# Nanobody substitutions against a tetratricopeptide repeat protein

A phenylalanine ends the target chain, placing an aromatic ring beside a largely helical binding site. The target is a tetratricopeptide repeat protein, or possibly one domain of it, and the binder is a 124-residue nanobody.

Target sequence: MDKSLDTRIGQILAQQLPPQASAKALNELGKQYQEQQDLDAAIACWEQSMACYGKPGFAQAQLMKAYNARRRQCSEAGDGKGLEQYSEKIDALMQQSKDAIRYGF

Starting nanobody: QVQLVESGGGLVQAGGSLRLSCAASRKILNYAPVAWFRRAPGKEREFVAAIGARDGSTYYADSVKGRFTISRDHAKNTVSLQMNSLRPEDTAVYYCAISYSPDVPRSSRRYIYWGQGTRVTVSA

Co-folded model of the target and the binder:
């Protein structure tokens, strides 16, 4: 029985590690899914990493790359709803980076 | 991907109560900040309330403080908004949203997953 993505993320978070350590573990899990060419699962891991430790770094950079790639795919496919959704995610990442610098989180 | 579904909207008289619920297709609601926003006709989305990921910190717009209560049910993976002493100006479509952030943002621009909304109408 393969473990689900939610199960693996949940196992990391249940350890109640310090925020930076939880984020590091989620970054590595996302890399594993990326190596398997499962970008959706990689994105989920890196999104959870940002929730643990939301400063600019590995997860933020990978998400920016992934969201831009997905936005391009939506544009090529004529998926206007997807194009808008990924544009909003990119904007949210940029705004979070600005707020992390300004407010120190 | 994450899907959010709001429920509990409806028509209610001023002074009445409603309880909105937000459910997710994944257990994300336990591990990320969740907010309620609302949009009245012809207006922009307005922050209503938010709850922090694991610390359970709560935040409210001034217009709803003392009347609305946000809460999280970890076992059910839901976030609820109890709305008491409702007023006609509370009439709006209510949306739940998730941010992947260690802080609890009040700006709608910081939220990356959104539900389709549930309509609340408060009659005089």
């Amino acid at each position: 029985m393969d473990k689900s993505l939610d199960t693996r993320i949940g196992q990391i978070l249940a350890q109640q590690l310090p925020p930076q350590a939880s984020a590091k573990a989620l970054n590595e899990l996302g890399k594993q899914y990326q190596e398997q060419q499962d970008l959706d699962a990689a994105i989920a891991c890196w999104e959870q990493s940002m929730a643990c430790y939301g400063k600019p770094g590995f997860a933020q950079a990978q998400l920016m790359k992934a969201y831009n790639a997905r936005r391009r795919q939506c544009s090529e496919a004529g998926d206007g709803k997807g194009l808008e959704q990924y544009s909003e995610k990119i904007d949210a990442l940029m705004q979070q980076s600005k707020d992390a610098i300004r407010y120190g989180f | 991907q994450v899907q959010l579904v709001e429920s509990g909207g409806g028509l209610v008289q001023a002074g009445g109560s409603l309880r909105l619920s937000c459910a997710a297709s994944r257990k994300i609601l336990n591990y990320a900040p969740v907010a309620w926003f609302r949009r009245a006709p012809g207006k922009e989305r307005e922050f209503v309330a938010a709850i922090g990921a694991r610390d359970g910190s709560t935040y409210y717009a001034d217009s709803v403080k003392g009347r609305f209560t946000i809460s999280r049910d970890h076992a059910k993976n839901t976030v609820s908004l109890q709305m008491n002493s409702l007023r006609p100006e509370d009439t709006a479509v209510y949306y739940c949203a998730i941010s992947y952030s260690p802080d609890v943002p009040r700006s709608s621009r910081r939220y990356i997953y959104w539900g389709q909304g549930t309509r609340v109408t408060v009659s005089a």

All structures here are predicted, and every change in binding is a computational model's judgment rather than a measurement. Residues are numbered sequentially along each chain, without an antibody numbering scheme.

The nanobody makes most of its starting contacts through CDR3, its third binding loop, while CDR1 and CDR2 reach the target's first helix. Each candidate is built from and compared with the incumbent, the best design so far.

## 1. P102L

Binder Pro102, in CDR3, rests against target loop residues Tyr53, Gly54 and Phe105. What happens with leucine in its place?

The substitution is predicted to weaken binding greatly, and the model finds no convincing way to dock the candidate. Proline's ring restricts the backbone, so it may hold CDR3 in a shape that fits these loops.

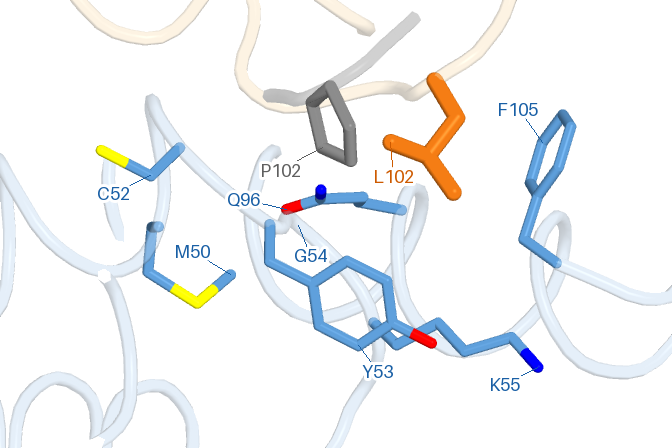
P102L near target Tyr53, Gly54 and Phe105, with the old side chain gray, the new one orange and target residues blue. These views use one predicted model apiece and draw its polar contacts as dashes; the text counts only contacts that most of the models share.

## 2. Y31F/Y100I

Tyr31 in CDR1 touches target Leu13. Tyr100 in CDR3 lies against target Glu47, Gln48 and Ala51, its backbone hydrogen-bonded to Gln96. How does the binder fare with phenylalanine and isoleucine there?

It is more likely to bind, by the model, and becomes the incumbent. Phe31 keeps target Leu13 and adds a backbone hydrogen bond to Gln48. Ile100 meets target Glu47 and Met50 and retains the Gln96 bond. Less polar side chains may suit these partly hydrophobic patches, though neither substitution can be credited alone.

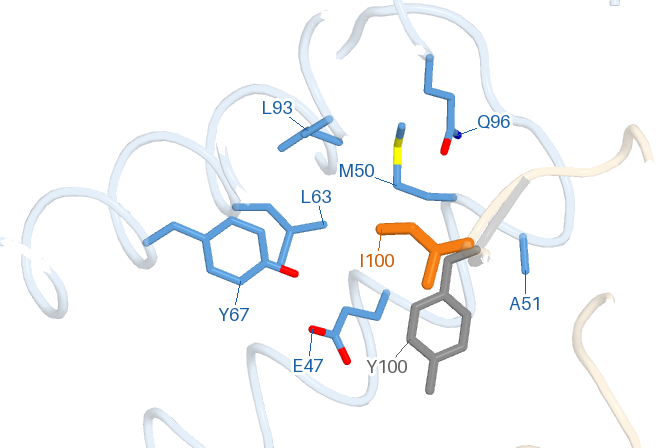
Y100I beside target Glu47, Met50, Ala51 and Gln96.

## 3. S99L/I112F

In CDR3, Ser99 only grazes target Gln96, while Ile112 contacts target Glu47 and Lys89, with a backbone hydrogen bond to the latter. What follows from enlarging both, to leucine and phenylalanine?

The pair is expected to hurt badly. No reliable complex emerges, so contacts cannot say which substitution is responsible. Added bulk at either position could distort the loop.

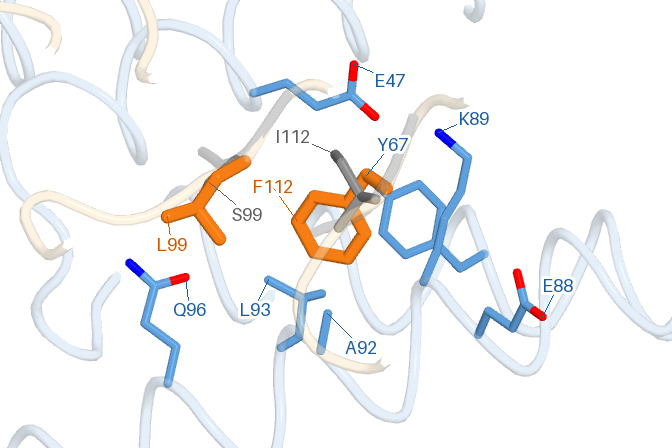
S99L/I112F among target Glu47, Tyr67, Lys89 and Gln96.

## 4. R110N

Arg110 of CDR3 runs along target Gln95, Gln96 and Asp99, forming a salt bridge with the aspartate. How does a short, neutral asparagine compare?

It is predicted to impair binding severely. Asn110 only brushes this helix, and binder Arg109 also loses its salt bridge to target Asp91. Arginine probably supplies both the reach to lie along the helix and the charge to pair with Asp99.

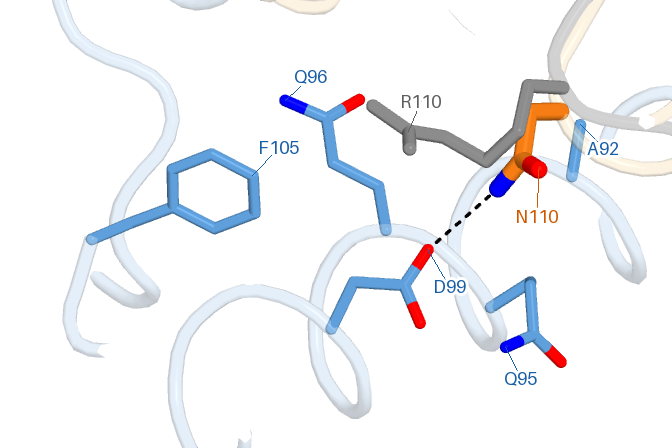
R110N facing target Gln95, Gln96 and Asp99.

## 5. R54I/R110N

Arg54 in CDR2 touches target Pro19, and binder Arg110 pairs with target Asp99. What if isoleucine at 54 accompanies asparagine at 110?

By the model, this candidate is far less likely to bind, and its placement is uncertain. R110N is already damaging alone, so the result says little about position 54.

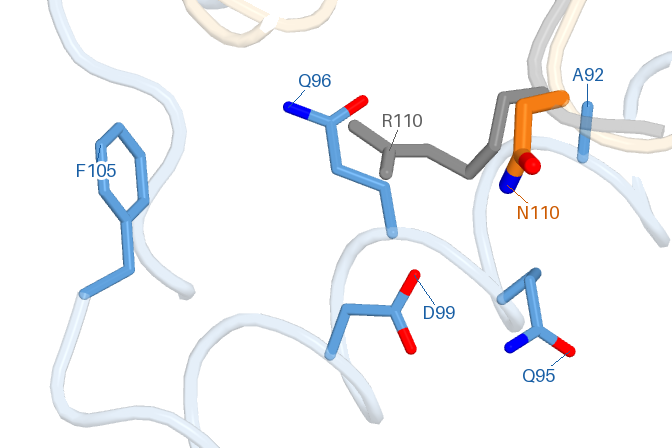
R110N, one of the two substitutions, near target Gln95, Gln96 and Asp99.

## 6. A32N/I112F

Ala32 in CDR1 has no consistent partner, and binder Ile112 sits against target Glu47 and Lys89. What do asparagine and phenylalanine do at these positions?

Together they are predicted to strengthen binding, and both join Y31F/Y100I in the incumbent. Asn32 hydrogen-bonds to target Gln48, while Phe112 settles among target Tyr67, Lys89, Ala92, Leu93 and Gln96. The ring plausibly fills a hydrophobic hollow between helices, although either new interaction could carry the gain. Since Phe112 is accommodated here, S99L becomes the likelier cause of candidate 3's loss.

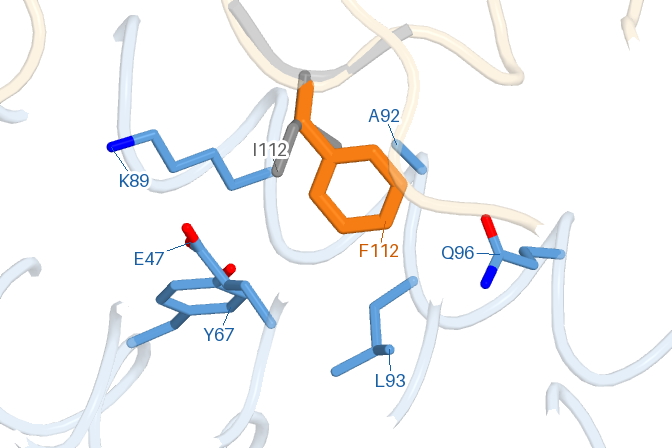
I112F among target Tyr67, Lys89, Ala92 and Leu93.

## 7. N32Q/R110M

Binder Asn32 hydrogen-bonds to target Gln48, and binder Arg110 bridges to target Asp99. How do a longer amide, glutamine, and a long uncharged chain, methionine, serve instead?

The model expects them to hurt considerably. Gln32 touches target Gln48 without the hydrogen bond. Met110 lies on target Ala92, Gln95 and Gln96 but leaves Asp99. Packing apparently cannot replace the polar pairings, though the two losses cannot be separated.

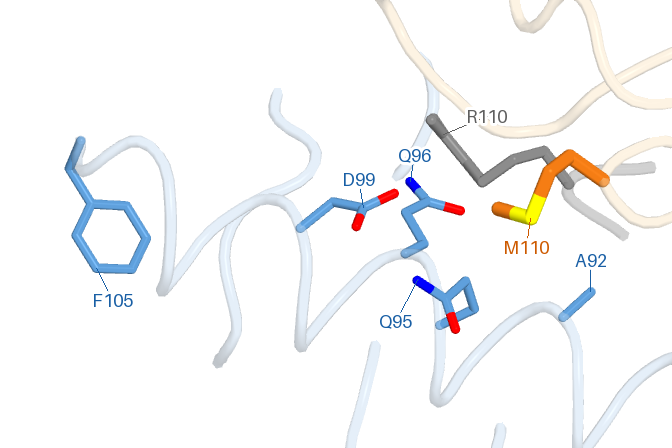
R110M alongside target Ala92, Gln95, Gln96 and Asp99.

## 8. F31N/P102D

Binder Phe31 now covers target Ile9, Gly10, Leu13 and Gln48, while binder Pro102 meets target Ala51, Gly54 and Phe105. What comes of asparagine at 31 and aspartate at 102?

Binding is predicted to weaken sharply, with no trustworthy arrangement of the two chains. Both substitutions offer polar groups to mostly nonpolar surfaces, where shedding water would probably be costly.

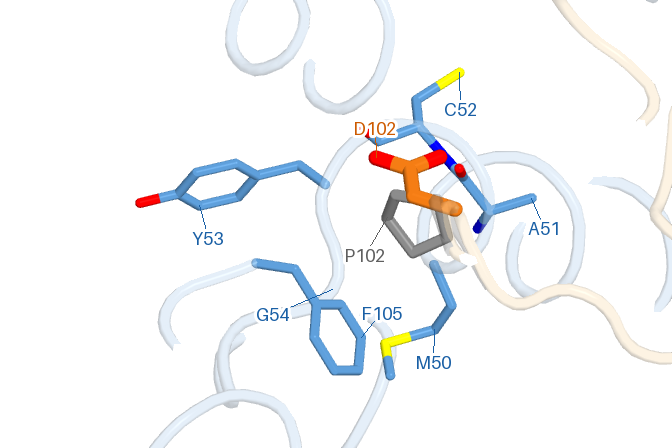
P102D, laid onto the incumbent's pose, near target Ala51, Gly54 and Phe105.

## 9. S101Q

Ser101 in CDR3 lightly brushes target Met50, Ala51, Gln96 and Phe105. What does the longer glutamine change?

It leaves the nanobody much less likely to bind, by the model. Gln101 gains no firm contact, and binder Ile100, Asp103 and Arg110 lose their packing against target Ala51, Phe105 and Asp99, respectively. A small residue here may let its neighbours sit close.

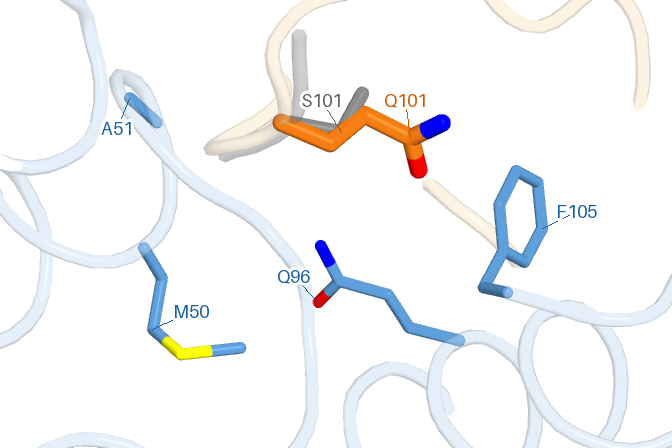
S101Q near target Met50, Ala51, Gln96 and Phe105.

## 10. K27R/D103L

Lys27 in CDR1 touches target Asp6 and bonds to it through the backbone, while Asp103 in CDR3 leans on target Phe105. How do arginine and leucine compare?

This pair is predicted to impair binding heavily. Both new residues keep the old partners, so their own contacts do not explain the result. The effect may be indirect, as binder Arg110 loses packing against target Gln96 and Asp99.

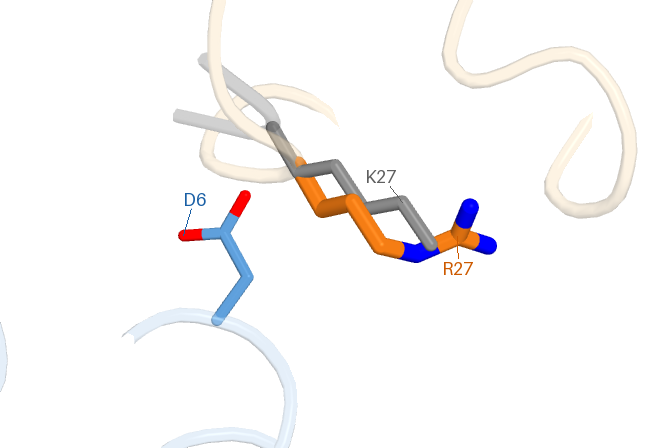
K27R next to target Asp6.

## 11. K27D/Y113L

Binder Lys27 adjoins target Asp6. Tyr113 in CDR3 rests on target Glu47 and Lys89 and hydrogen-bonds to the glutamate. What results from aspartate at 27 and leucine at 113?

They are expected to hurt greatly, and the model cannot place the nanobody with confidence. Asp27 may be repelled by target Asp6, and leucine lacks tyrosine's broad, flat face. Either could matter.

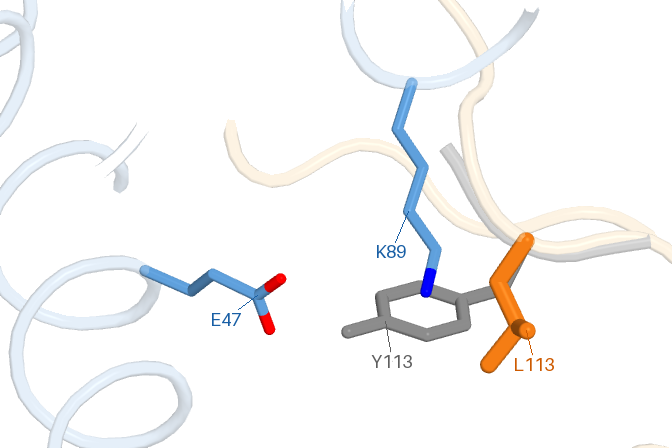
Y113L, laid onto the incumbent's pose, beside target Glu47 and Lys89.

## 12. P102W/F112W

Binder Pro102 contacts target Ala51, Gly54 and Phe105, and binder Phe112 occupies the hollow by target Tyr67 and Leu93. What if both become tryptophan?

The candidate is far less likely to bind, by the model. Of proline's partners, Trp102 keeps only Phe105. Trp112 stays in the hollow but trades target Lys89 and Gln96 for Glu47. One or both rings may be too large for a close fit.

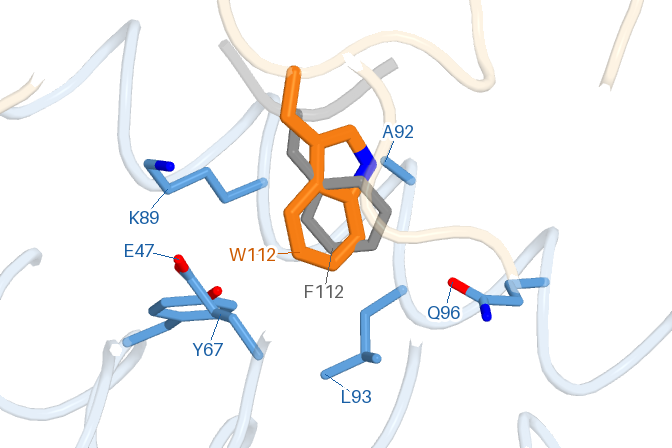
F112W among target Glu47, Tyr67, Ala92 and Leu93.

## 13. S101Y

Binder Ser101 makes only glancing contacts around target Met50 and Gln96. How does an aromatic tyrosine fare there?

It is predicted to weaken binding markedly. Tyr101 does press against target Met50 and Gln96 and hydrogen-bonds to the Ala92 backbone. However, binder Ile100 loses its backbone bond to target Gln96, and binder Pro102 parts from target Phe105. As with glutamine, extra size seems to unsettle the surrounding loop.

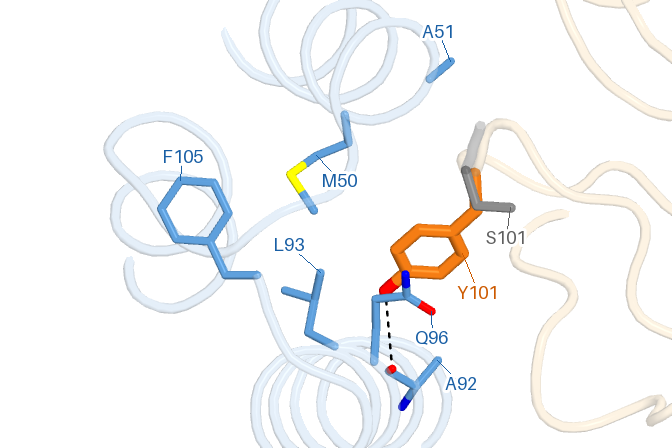
S101Y near target Met50, Ala92 and Gln96.

## 14. F31Y/P105G

Binder Phe31 spans target Ile9, Gly10, Leu13 and Gln48, whereas Pro105 in CDR3 has no lasting contact. What is the effect of tyrosine at 31 with glycine at 105?

The combination is expected to hurt substantially. Tyr31 retains only target Leu13, and Gly105 skims the target's Phe105. The hydroxyl may fit the nonpolar patch poorly, or glycine may make CDR3 too flexible.

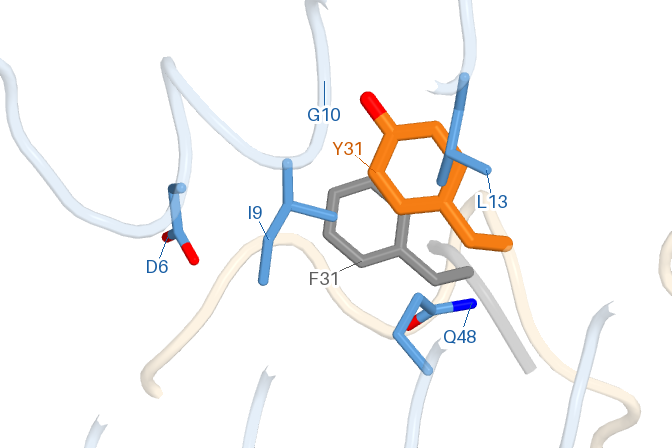
F31Y beside target Ile9, Gly10, Leu13 and Gln48.

## 15. Y113F

Binder Tyr113 lies across target Glu47 and Lys89, with a hydrogen bond to Glu47. What happens when phenylalanine removes the hydroxyl?

Predicted binding is essentially unchanged, and the incumbent keeps its tyrosine. Phe113 loses the hydrogen bond but preserves both packing contacts, suggesting that the ring matters more than the hydroxyl.

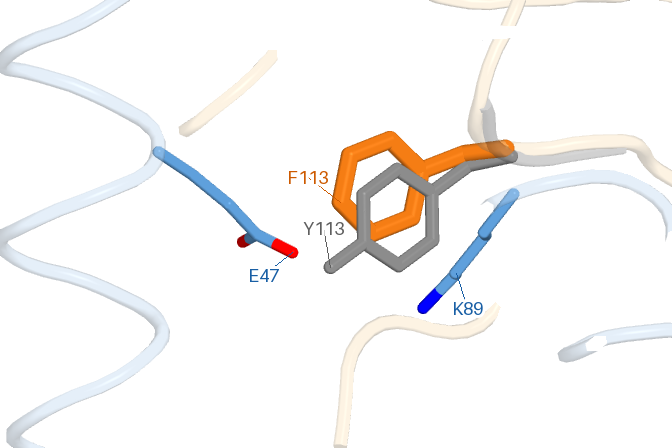
Y113F against target Glu47 and Lys89.

## 16. I100F

Binder Ile100 touches target Glu47 and Ala51, its backbone bonded to Gln96. How does phenylalanine compare with this branched side chain?

It is predicted to improve binding, and the candidate becomes the incumbent. Phe100 keeps those contacts and adds target Met50, which binder Phe112 now reaches too. The ring probably extends a shared hydrophobic patch. The starting tyrosine did not pack against Met50, so the absence of a hydroxyl may matter along with size.

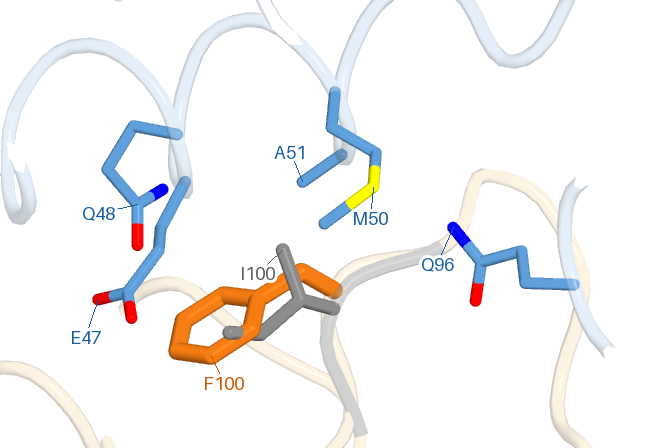
I100F beside target Glu47, Met50, Ala51 and Gln96.

## 17. F112D

Binder Phe112 is surrounded by target Met50, Tyr67, Lys89, Ala92 and Leu93. What does a negatively charged aspartate do in this setting?

Binding is predicted to be severely impaired, and no dependable complex is modelled. Any attraction to target Lys89 is probably outweighed by losing the ring and burying a charge among hydrophobic side chains.

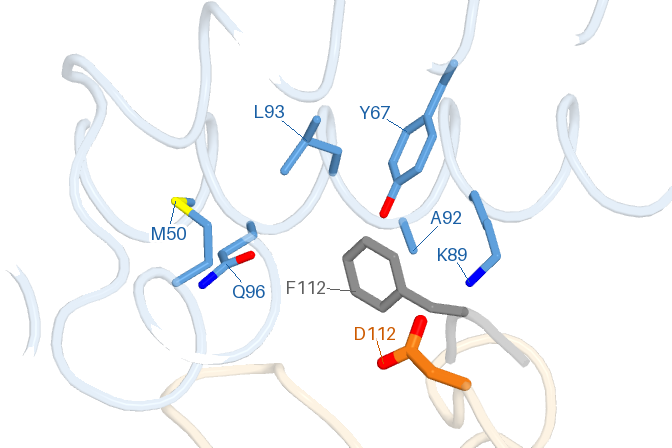
F112D among target Met50, Tyr67, Lys89 and Leu93.

## 18. R110H

Binder Arg110 contacts target Gln95 and Phe105, hydrogen-bonds to Gln96 and forms a salt bridge with Asp99. How does histidine perform there?

By the model, the nanobody becomes much less likely to bind. His110 touches target Gln95 and hydrogen-bonds to Asp99, but the salt bridge and the Gln96 and Phe105 contacts disappear. Histidine is shorter and mostly neutral, again pointing to a need for both length and charge.

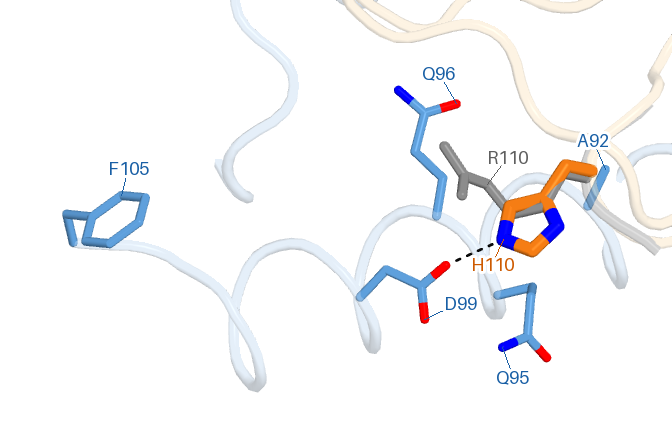
R110H facing target Gln95, Gln96, Asp99 and Phe105.

## 19. S99G/F100K

Binder Ser99 just reaches target Gln96, and binder Phe100 covers target Glu47, Met50 and Ala51. What follows from glycine at 99 and lysine at 100?

The pair is predicted to weaken binding greatly, leaving the docking unresolved. Lysine could in principle pair with target Glu47, but its charge may suit Met50 and Ala51 poorly. Glycine may also loosen the loop.

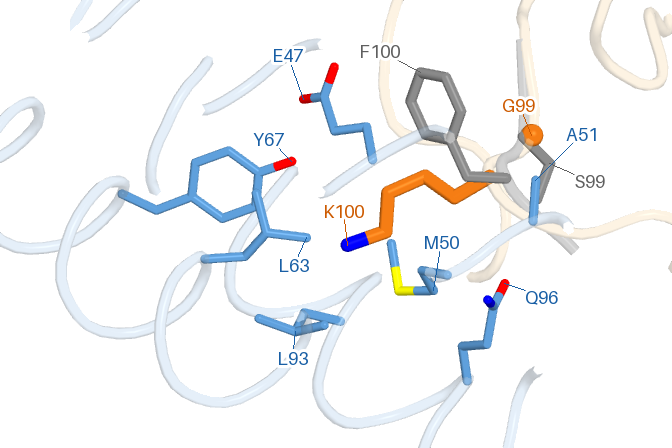
S99G/F100K, laid onto the incumbent's pose, near target Glu47, Met50, Ala51 and Gln96.

## What this target wants from a binder

The best design of the series is candidate 16, which differs from the start by Y31F/A32N/Y100F/I112F. It is far more likely to bind than the starting nanobody, by the model, and its interface is predicted with confidence.

Final nanobody: QVQLVESGGGLVQAGGSLRLSCAASRKILNFNPVAWFRRAPGKEREFVAAIGARDGSTYYADSVKGRFTISRDHAKNTVSLQMNSLRPEDTAVYYCAISFSPDVPRSSRRYFYWGQGTRVTVSA

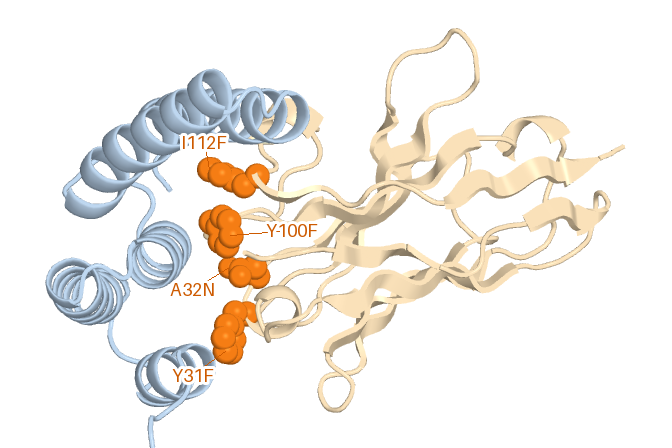
The final complex, with the target pale blue, the binder pale orange and side chains that differ from the start as orange spheres.

The predictions favor an interface carried by CDR3. Phenylalanines at binder positions 100 and 112 share target Met50, with the second reaching Tyr67, Ala92 and Leu93. Binder position 110 calls for arginine, long and positive, opposite target Asp99. Proline is favored at 102, against target Gly54 and Phe105, with a small serine beside it at 101. At 113, either tyrosine or phenylalanine can cover target Glu47 and Lys89.

In CDR1, the predictions favor a nonpolar ring at 31 over target Ile9 and Leu13, and asparagine at 32 for a hydrogen bond to target Gln48, though both preferences rest on paired substitutions.

On the binder, the predictions argue most clearly against neutral replacements for Arg110, bulk at 101, leucine at 102 and negative charge at 112. Paired substitutions also suggest caution about enlarging Ser99, placing a charge at 100 or adding glycine to CDR3.